The starting design is a nanobody that the model cannot place with confidence on its target, a bacterial glyoxalase family protein. Nothing here was measured: every structure and effect comes from structure prediction.

Target: MTKIDHVAMYVEDLEKTRDFFIKYFHATSNEGYHNQTTHFRSYFLSFEGGARLEIMNKRSVVINRLKQEATGYIHIAFSVGNKEKVDALTSLLKKDGYEVVSRPRTTGDGYYESCIVGVEENLIEITE

Starting nanobody: QVQLQESGGGLVQAGGSLRLSCAASGTIVGLYRMGWYRQAPGKEREFVATILRIGITSYADSVKGRFTISRDNAKNTVYLQMNSLKPEDTAVYYCAVARFGGSYGEKFYDYWGQGTQVTVSS

Folding the sequences together gives this model.
């Protein structure tokens, strides 16, 4: 059976990214990895099921300056359980100063979700 | 260590237009949120517009439909196109930027420009 084991992303600030997902999405982080020779560092973030999120840094990473409609992966979506939790998490993120791109609503294809700009301007969907 | 240089202010008649620019220099890696604020004499500084690195914008209600914020990431420059100017828009306009490494989502700007005067005559 084929499944997504994890999704990986480079980030500028590993610890702030880790702490963001722990705080808002209840992630559990491993101890981390640090290659002393290459200066590659990473964490695996686990959730209450599904794929893990790997966050990585090395000295050569650059900040992505592309428009949000560029090709490639666009967002990660998190199921949070129900509509009330979608509303509550979206409201908390808004209160804490994250931009809300789409308020909680039922999409044309039937999903109740919101979209926010999370840590390091990464788009995150919050769905039931 | 980021320096911000605003330009484009001046005197204009009501109904007119101005375009403000703000160029960032120095340690400009990681500039992420850029914005404009204004302060009229005797009033508190107020939000005008913001633009994220990825192009998402927000505006104060008082300027929606009249002002447009944009940025050129290659030049690390933010612009404010101000149309249909009113005497109420008279203020010193300040450019502000935030970097990665701060609290993402907090309403802090790490660096502020010195300001450029905009005067709209009736």
């Amino acid at each position: 059976m084929t499944k997504i084991d994890h999704v990986a992303m480079y980030v500028e600030d590993l610890e702030k990214t880790r702490d963001f997902f722990i705080k808002y999405f209840h992630a559990t982080s491993n101890e981390g990895y640090h290659n002393q020779t290459t200066h590659f560092r990473s964490y695996f973030l686990s959730f209450e099921g599904g794929a893990r999120l790997e966050i990585m840094n090395k000295r050569s990473v650059v900040i992505n300056r592309l428009k949000q409609e560029a090709t490639g992966y666009i967002h990660i979506a998190f199921s949070v359980g129900n509509k009330e939790k979608v509303d509550a998490l979206t409201s908390l993120l808004k209160k804490d100063g994250y931009e809300v791109v789409s308020r909680p609503r039922t999409t044309g294809d039937g999903y109740y979700e919101s979209c926010i700009v999370g840590v390091e301007e990464n788009l995150i969907e919050i769905t039931e | 260590q980021v320096q911000l240089q605003e330009s484009g202010g001046g005197l204009v008649q009501a109904g007119g237009s101005l375009r403000l620019s703000c160029a960032a220099s120095g340690t400009i890696v990681g500039l992420y949120r850029m914005g404009w604020y204004r302060q009229a004499p005797g009033k508190e500084r107020e939000f005008v517009a913001t633009i994220l690195r990825i192009g998402i914008t927000s505006y104060a209600d008082s300027v929606k439909g009249r002002f447009t914020i944009s940025r050129d990431n290659a030049k690390n420059t933010v612009y404010l196109q101000m149309n249909s100017l009113k005497p109420e828009d008279t203020a010193v306009y300040y450019c502000a930027v935030a970097r990665f490494g701060g609290s993402y989502g907090e309403k802090f700007y790490d660096y502020w420009g010195q300001g450029t005067q905009v005067t709209v005559s009736s």

Residues are numbered sequentially along each chain, not by an antibody scheme. Each candidate is built on and compared with the template, the best design so far. Substitutions are always in the binder.

## Candidate 1

Tyr32 to Leu in CDR1 is paired with Arg53 to Ile in CDR2; neither original residue has a known contact. The predicted effect is negative. The binder stays unplaced, so contacts cannot explain why.

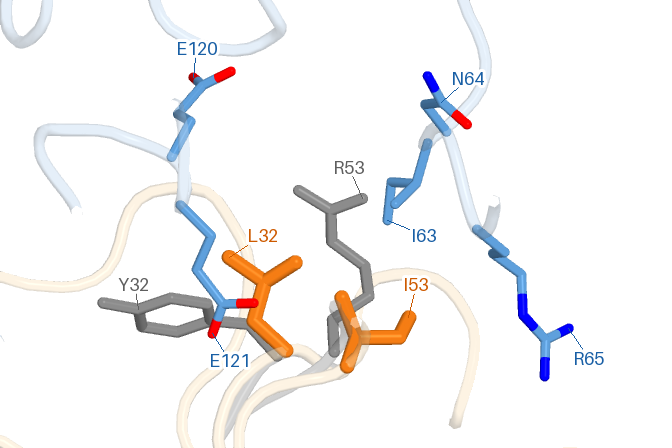
Tyr32 to Leu and Arg53 to Ile near target Ile63, Arg65 and Glu121, with old side chains gray, new ones orange and target residues blue. These views use one predicted model apiece and draw its polar contacts as dashes; the text follows the consensus of the predictions, so the two can differ.

## Candidate 2

Ile54 to Asp puts a charge at a hydrophobic CDR2 position with no established partner. This is predicted to be deleterious, and no reliable pose emerges.

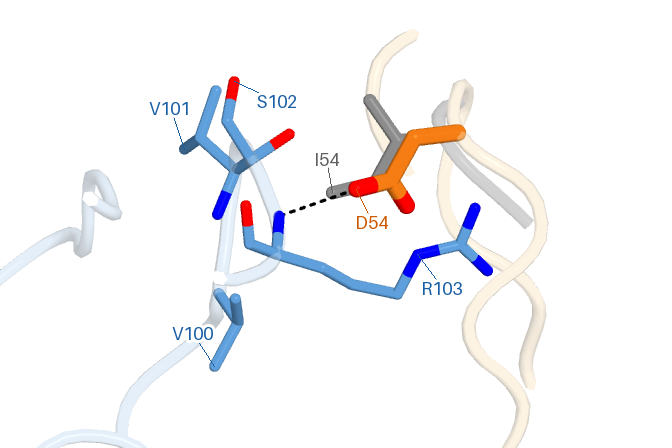
Ile54 to Asp near target Val101 and Arg103, with the old binder overlaid on the new pose.

## Candidate 3

Leu52 to Arg adds a positive charge to CDR2, and Gly102 to Ala a methyl group to CDR3, both on the unplaced template. Predicted affinity falls, and the binding mode remains uncertain.

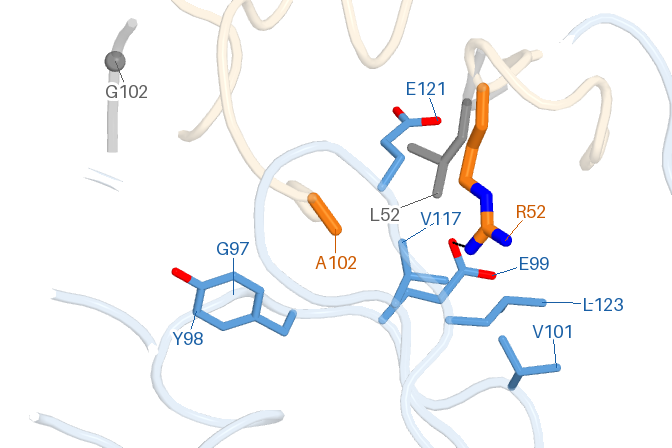
Leu52 to Arg and Gly102 to Ala near target Glu99, Val117 and Glu121.

## Candidate 4

Ile56 to Pro alters another CDR2 residue without defined contacts. It is expected to hurt. Proline restricts the backbone and removes an amide hydrogen, but there is no dependable pose to test that explanation.

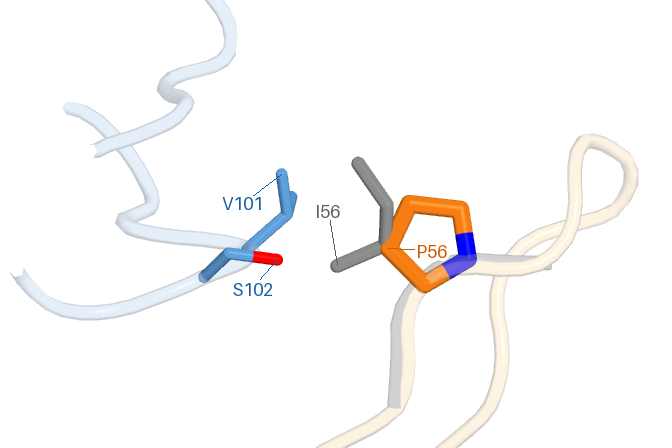
Ile56 to Pro near target Val101 and Ser102, with the old binder overlaid on the new pose.

## Candidate 5

Arg53 to Lys keeps a charge in CDR2, while Gly101 to Lys adds one to CDR3; neither position has a known partner. The predicted effect is negative, again without a settled pose. The starting design remains the template.

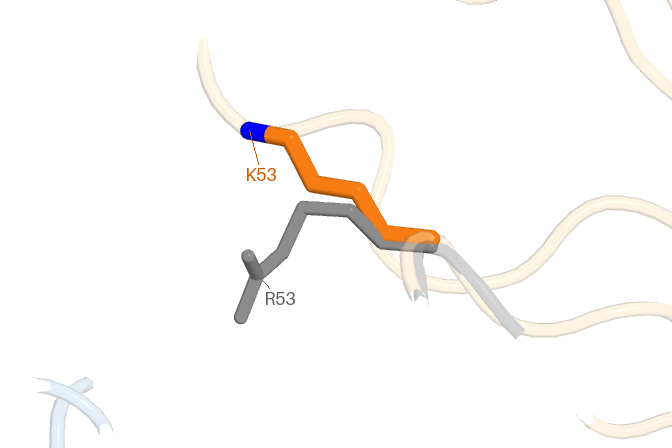
Arg53 to Lys, with the old binder overlaid on the new pose and no target residue near enough to draw.

## Candidate 6

Leu31 to Tyr in CDR1 accompanies Tyr104 to Arg in CDR3, both previously without assignable contacts. The pair is predicted to be strongly beneficial and is carried forward.

The binder now has a defined pose. Tyr31 grazes target Ile63, while Arg104 rests on target Gly97 and forms a backbone-to-backbone hydrogen bond with it. A positive charge may suit this stretch, which includes target Asp96 and Glu99, but neither substitution can be credited separately.

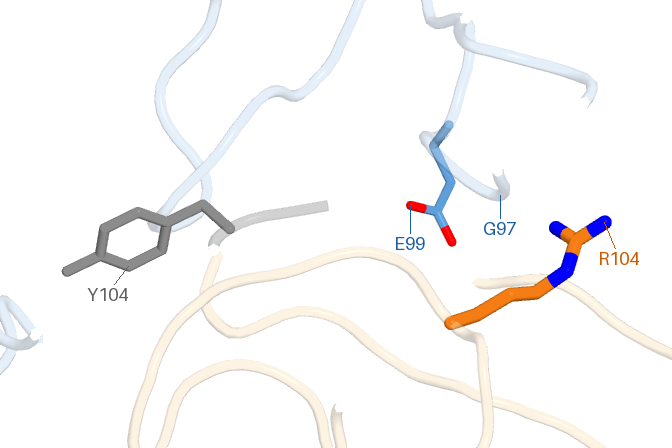
Tyr104 to Arg near target Gly97 and Glu99, with the old binder overlaid on the new pose.

## Candidate 7

Gly101 to Ser and Gly105 to Asn add side chains to CDR3. Gly101 brushes target Val119 and Glu120; Gly105 has no persistent contact. The pair is predicted to destabilize the complex.

Ser101 loses its hold on the target, and Asn105 only skims target Asp96. Binder Arg33 loses a backbone hydrogen bond to target Glu121, and binder Arg53 sits near the like charge of target Arg65. The loop may need glycine at 101 to approach closely.

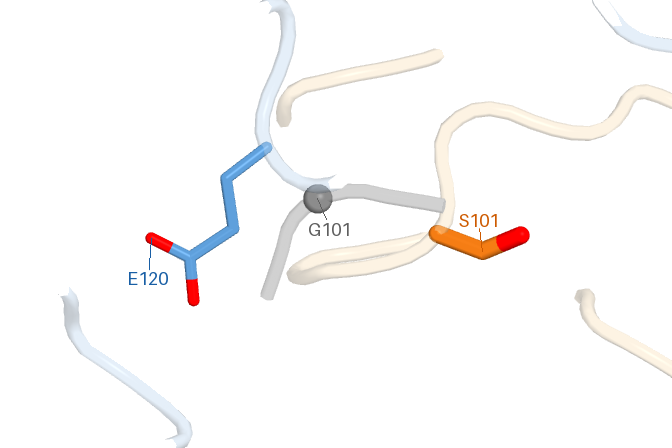
Gly101 to Ser beside target Glu120.

## Candidate 8

Leu52 to Ile is combined with Gly101 to Ser. Leu52 lies against target Glu99, Val117 and Glu121, and Gly101 lightly touches target Val119 and Glu120. Predicted affinity falls sharply.

The defined pose disappears. Isoleucine branches nearer the backbone and may fit leucine's site poorly, although Ser101 could share the blame.

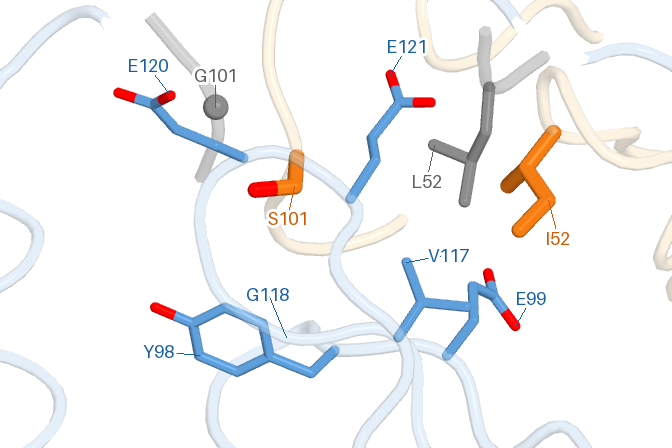
Leu52 to Ile and Gly101 to Ser near target Glu99, Val117, Glu120 and Glu121.

## Candidate 9

Arg53 to Leu comes with Gly105 to Ala. Arg53 hydrogen-bonds to the backbone of target Asn64, Leu66 and Glu121, packs against Arg65 and forms a salt bridge with Glu121. Gly105 has no lasting contact. The predicted effect is positive, and both substitutions enter the template.

Leu53 keeps only the packing on target Arg65 and a backbone hydrogen bond to Glu121; Ala105 makes no steady contact. Binder Ile54 gains a backbone bond to target Glu121 but leaves Val117, while binder Tyr32 and Arg33 each lose a hydrogen bond. Removing a positive charge beside target Arg65 may outweigh these losses.

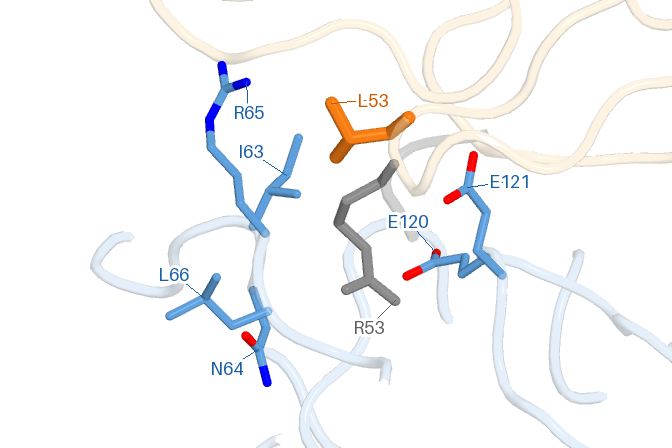
Arg53 to Leu among target Asn64, Arg65, Leu66 and Glu121.

## Candidate 10

Gly30 to Ala adds a methyl group where CDR1 just reaches target Ile63 and Arg65. It is predicted to stabilize the complex and is kept.

Ala30 packs against target Ile63. Binder Tyr32 recovers its hydrogen bond to target Glu120, and binder Ile54 its packing on Val117. The small hydrophobic contact probably helps seat both loops.

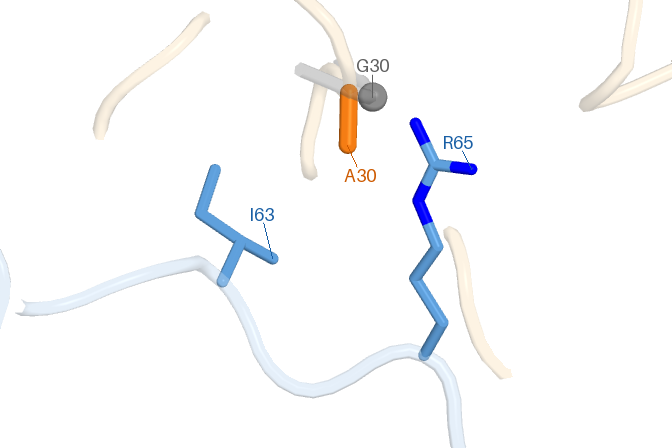
Gly30 to Ala beside target Ile63 and Arg65.

## Candidate 11

Ala30 to Tyr enlarges the residue on target Ile63. Ile54 to Glu charges one that packs against target Gln68, Val117 and Glu121, with backbone hydrogen bonds to Gln68 and Glu121. The pair is predicted to be strongly deleterious.

No confident placement survives. Glutamate could repel target Glu121, or tyrosine could crowd Ile63; the two effects cannot be separated.

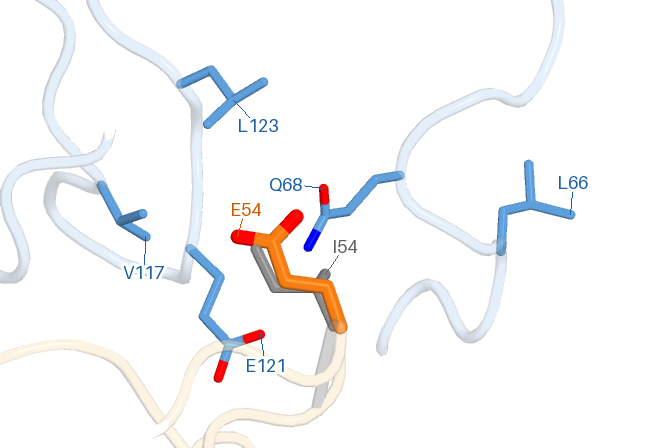
Ile54 to Glu near target Gln68, Val117 and Glu121, with the variant overlaid on the earlier pose.

## Candidate 12

Leu53 to Arg and Ala105 to Gly restore two starting residues. Leu53 rests on target Arg65 and makes its backbone bond to Glu121, while Ala105 now grazes target Asp96. Together they are expected to hurt considerably.

Arg53 bonds to the backbone of target Asn64 and Leu66, Gly105 loses contact, and binder Arg104 gains a salt bridge with target Glu99. However, binder Ala30 leaves target Ile63 and binder Tyr32 leaves Glu120, suggesting that CDR1 is displaced.

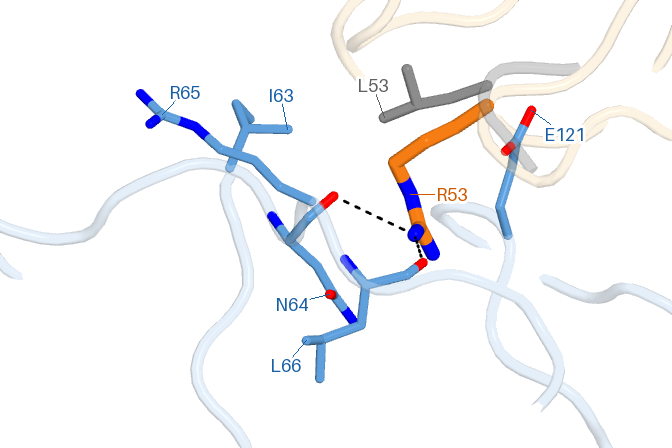
Leu53 to Arg near target Asn64, Arg65, Leu66 and Glu121.

## Candidate 13

Ala30 to Ser and Leu53 to Arg replace the nonpolar side chains touching target Ile63 and Arg65, respectively. The predicted effect is strongly negative.

Ser30 finds no stable partner. Arg53 rebuilds its hydrogen bonds and its salt bridge with target Glu121, and binder Tyr31 bonds to target Arg65, but binder Tyr32 loses target Glu120 and Glu121. The new polar contacts apparently do not compensate.

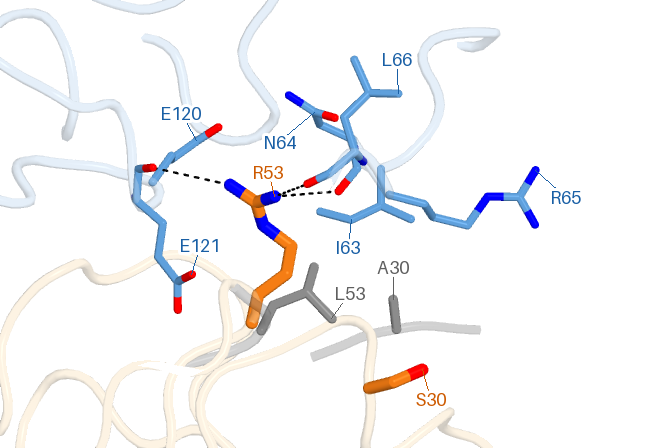
Leu53 to Arg and Ala30 to Ser near target Ile63, Arg65 and Glu121.

## Candidate 14

Tyr32 to Phe removes a hydroxyl from a residue that hydrogen-bonds to target Glu120 and packs against Ile63, Glu120 and Glu121. Ile54 to Gly removes the side chain lying on target Gln68, Val117 and Glu121. Predicted affinity drops steeply.

The model can no longer place the binder reliably. Losing either the hydrogen bond or the hydrophobic packing could be responsible.

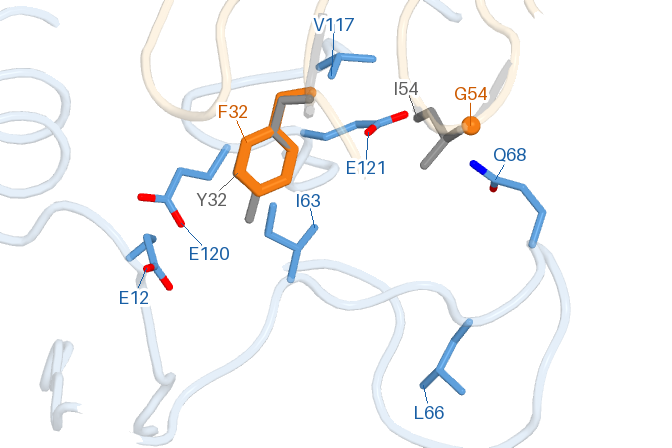
Tyr32 to Phe and Ile54 to Gly near target Gln68, Val117, Glu120 and Glu121.

## Candidate 15

Leu53 to Arg, on its own, replaces the leucine resting on target Arg65. It is predicted to destabilize the complex greatly.

Arg53 forms a salt bridge with target Glu121, yet binder Ala30 loses target Ile63 and binder Tyr32 loses Glu120. This isolates the preference for leucine over arginine on this template. The long, charged side chain probably disturbs how CDR1 sits.

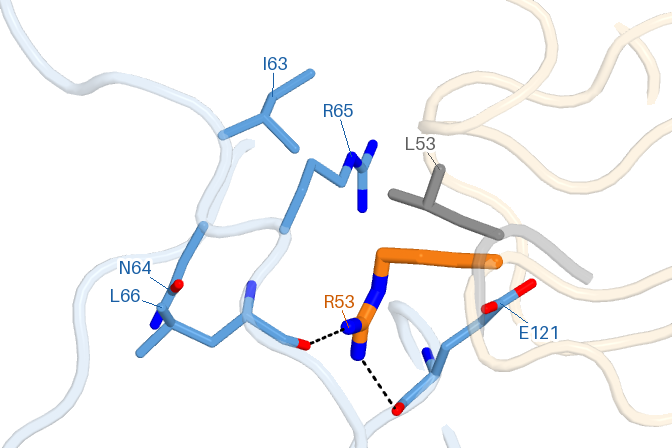
Leu53 to Arg near target Ile63, Arg65 and Glu121.

## The final design and what the target wants

Candidate 10 is the best design, carrying Gly30 to Ala, Leu31 to Tyr, Arg53 to Leu, Tyr104 to Arg and Gly105 to Ala. It is predicted to bind far better than the start, with moderate confidence in the modelled interface.

Final nanobody: QVQLQESGGGLVQAGGSLRLSCAASGTIVAYYRMGWYRQAPGKEREFVATILLIGITSYADSVKGRFTISRDNAKNTVYLQMNSLKPEDTAVYYCAVARFGGSRAEKFYDYWGQGTQVTVSS

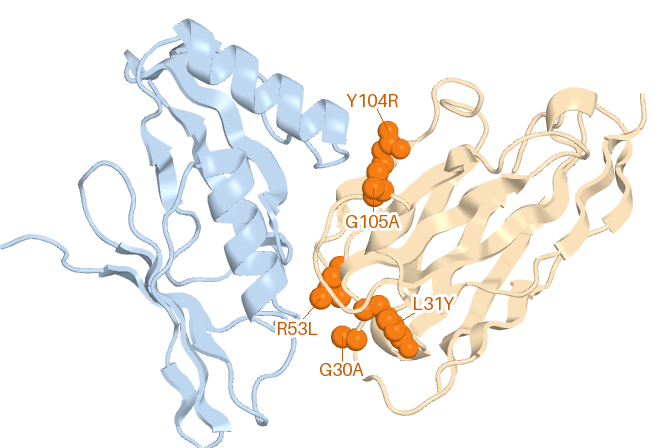
The final complex, with the target pale blue, the binder pale orange and side chains that differ from the start as orange spheres.

The predictions favor a hydrophobic CDR2, with Leu52 and Ile54 on target Val117 and Glu121, Leu53 on Arg65, and Ile56 on Gln68 and Glu99. Backbone hydrogen bonds from binder positions 53 and 54 secure target Glu121.

In CDR1, they favor a small nonpolar Ala30 against target Ile63, Tyr32 bonding to Glu120, and Arg33 forming a salt bridge with Glu99. CDR3 relies largely on backbone bonds: Gly101 with target Glu120 and Arg104 with Gly97, while Ser103 bonds to the backbone of Asp96. Tyr31 and Arg104 are supported only as a pair.

The clearest thing to avoid is arginine at binder position 53, despite its salt bridge. The predictions also disfavor acidic residues at 54 and, on evidence from paired substitutions only, glycine at 54, larger or polar residues at 30, and replacing Tyr32, Leu52 or Gly101.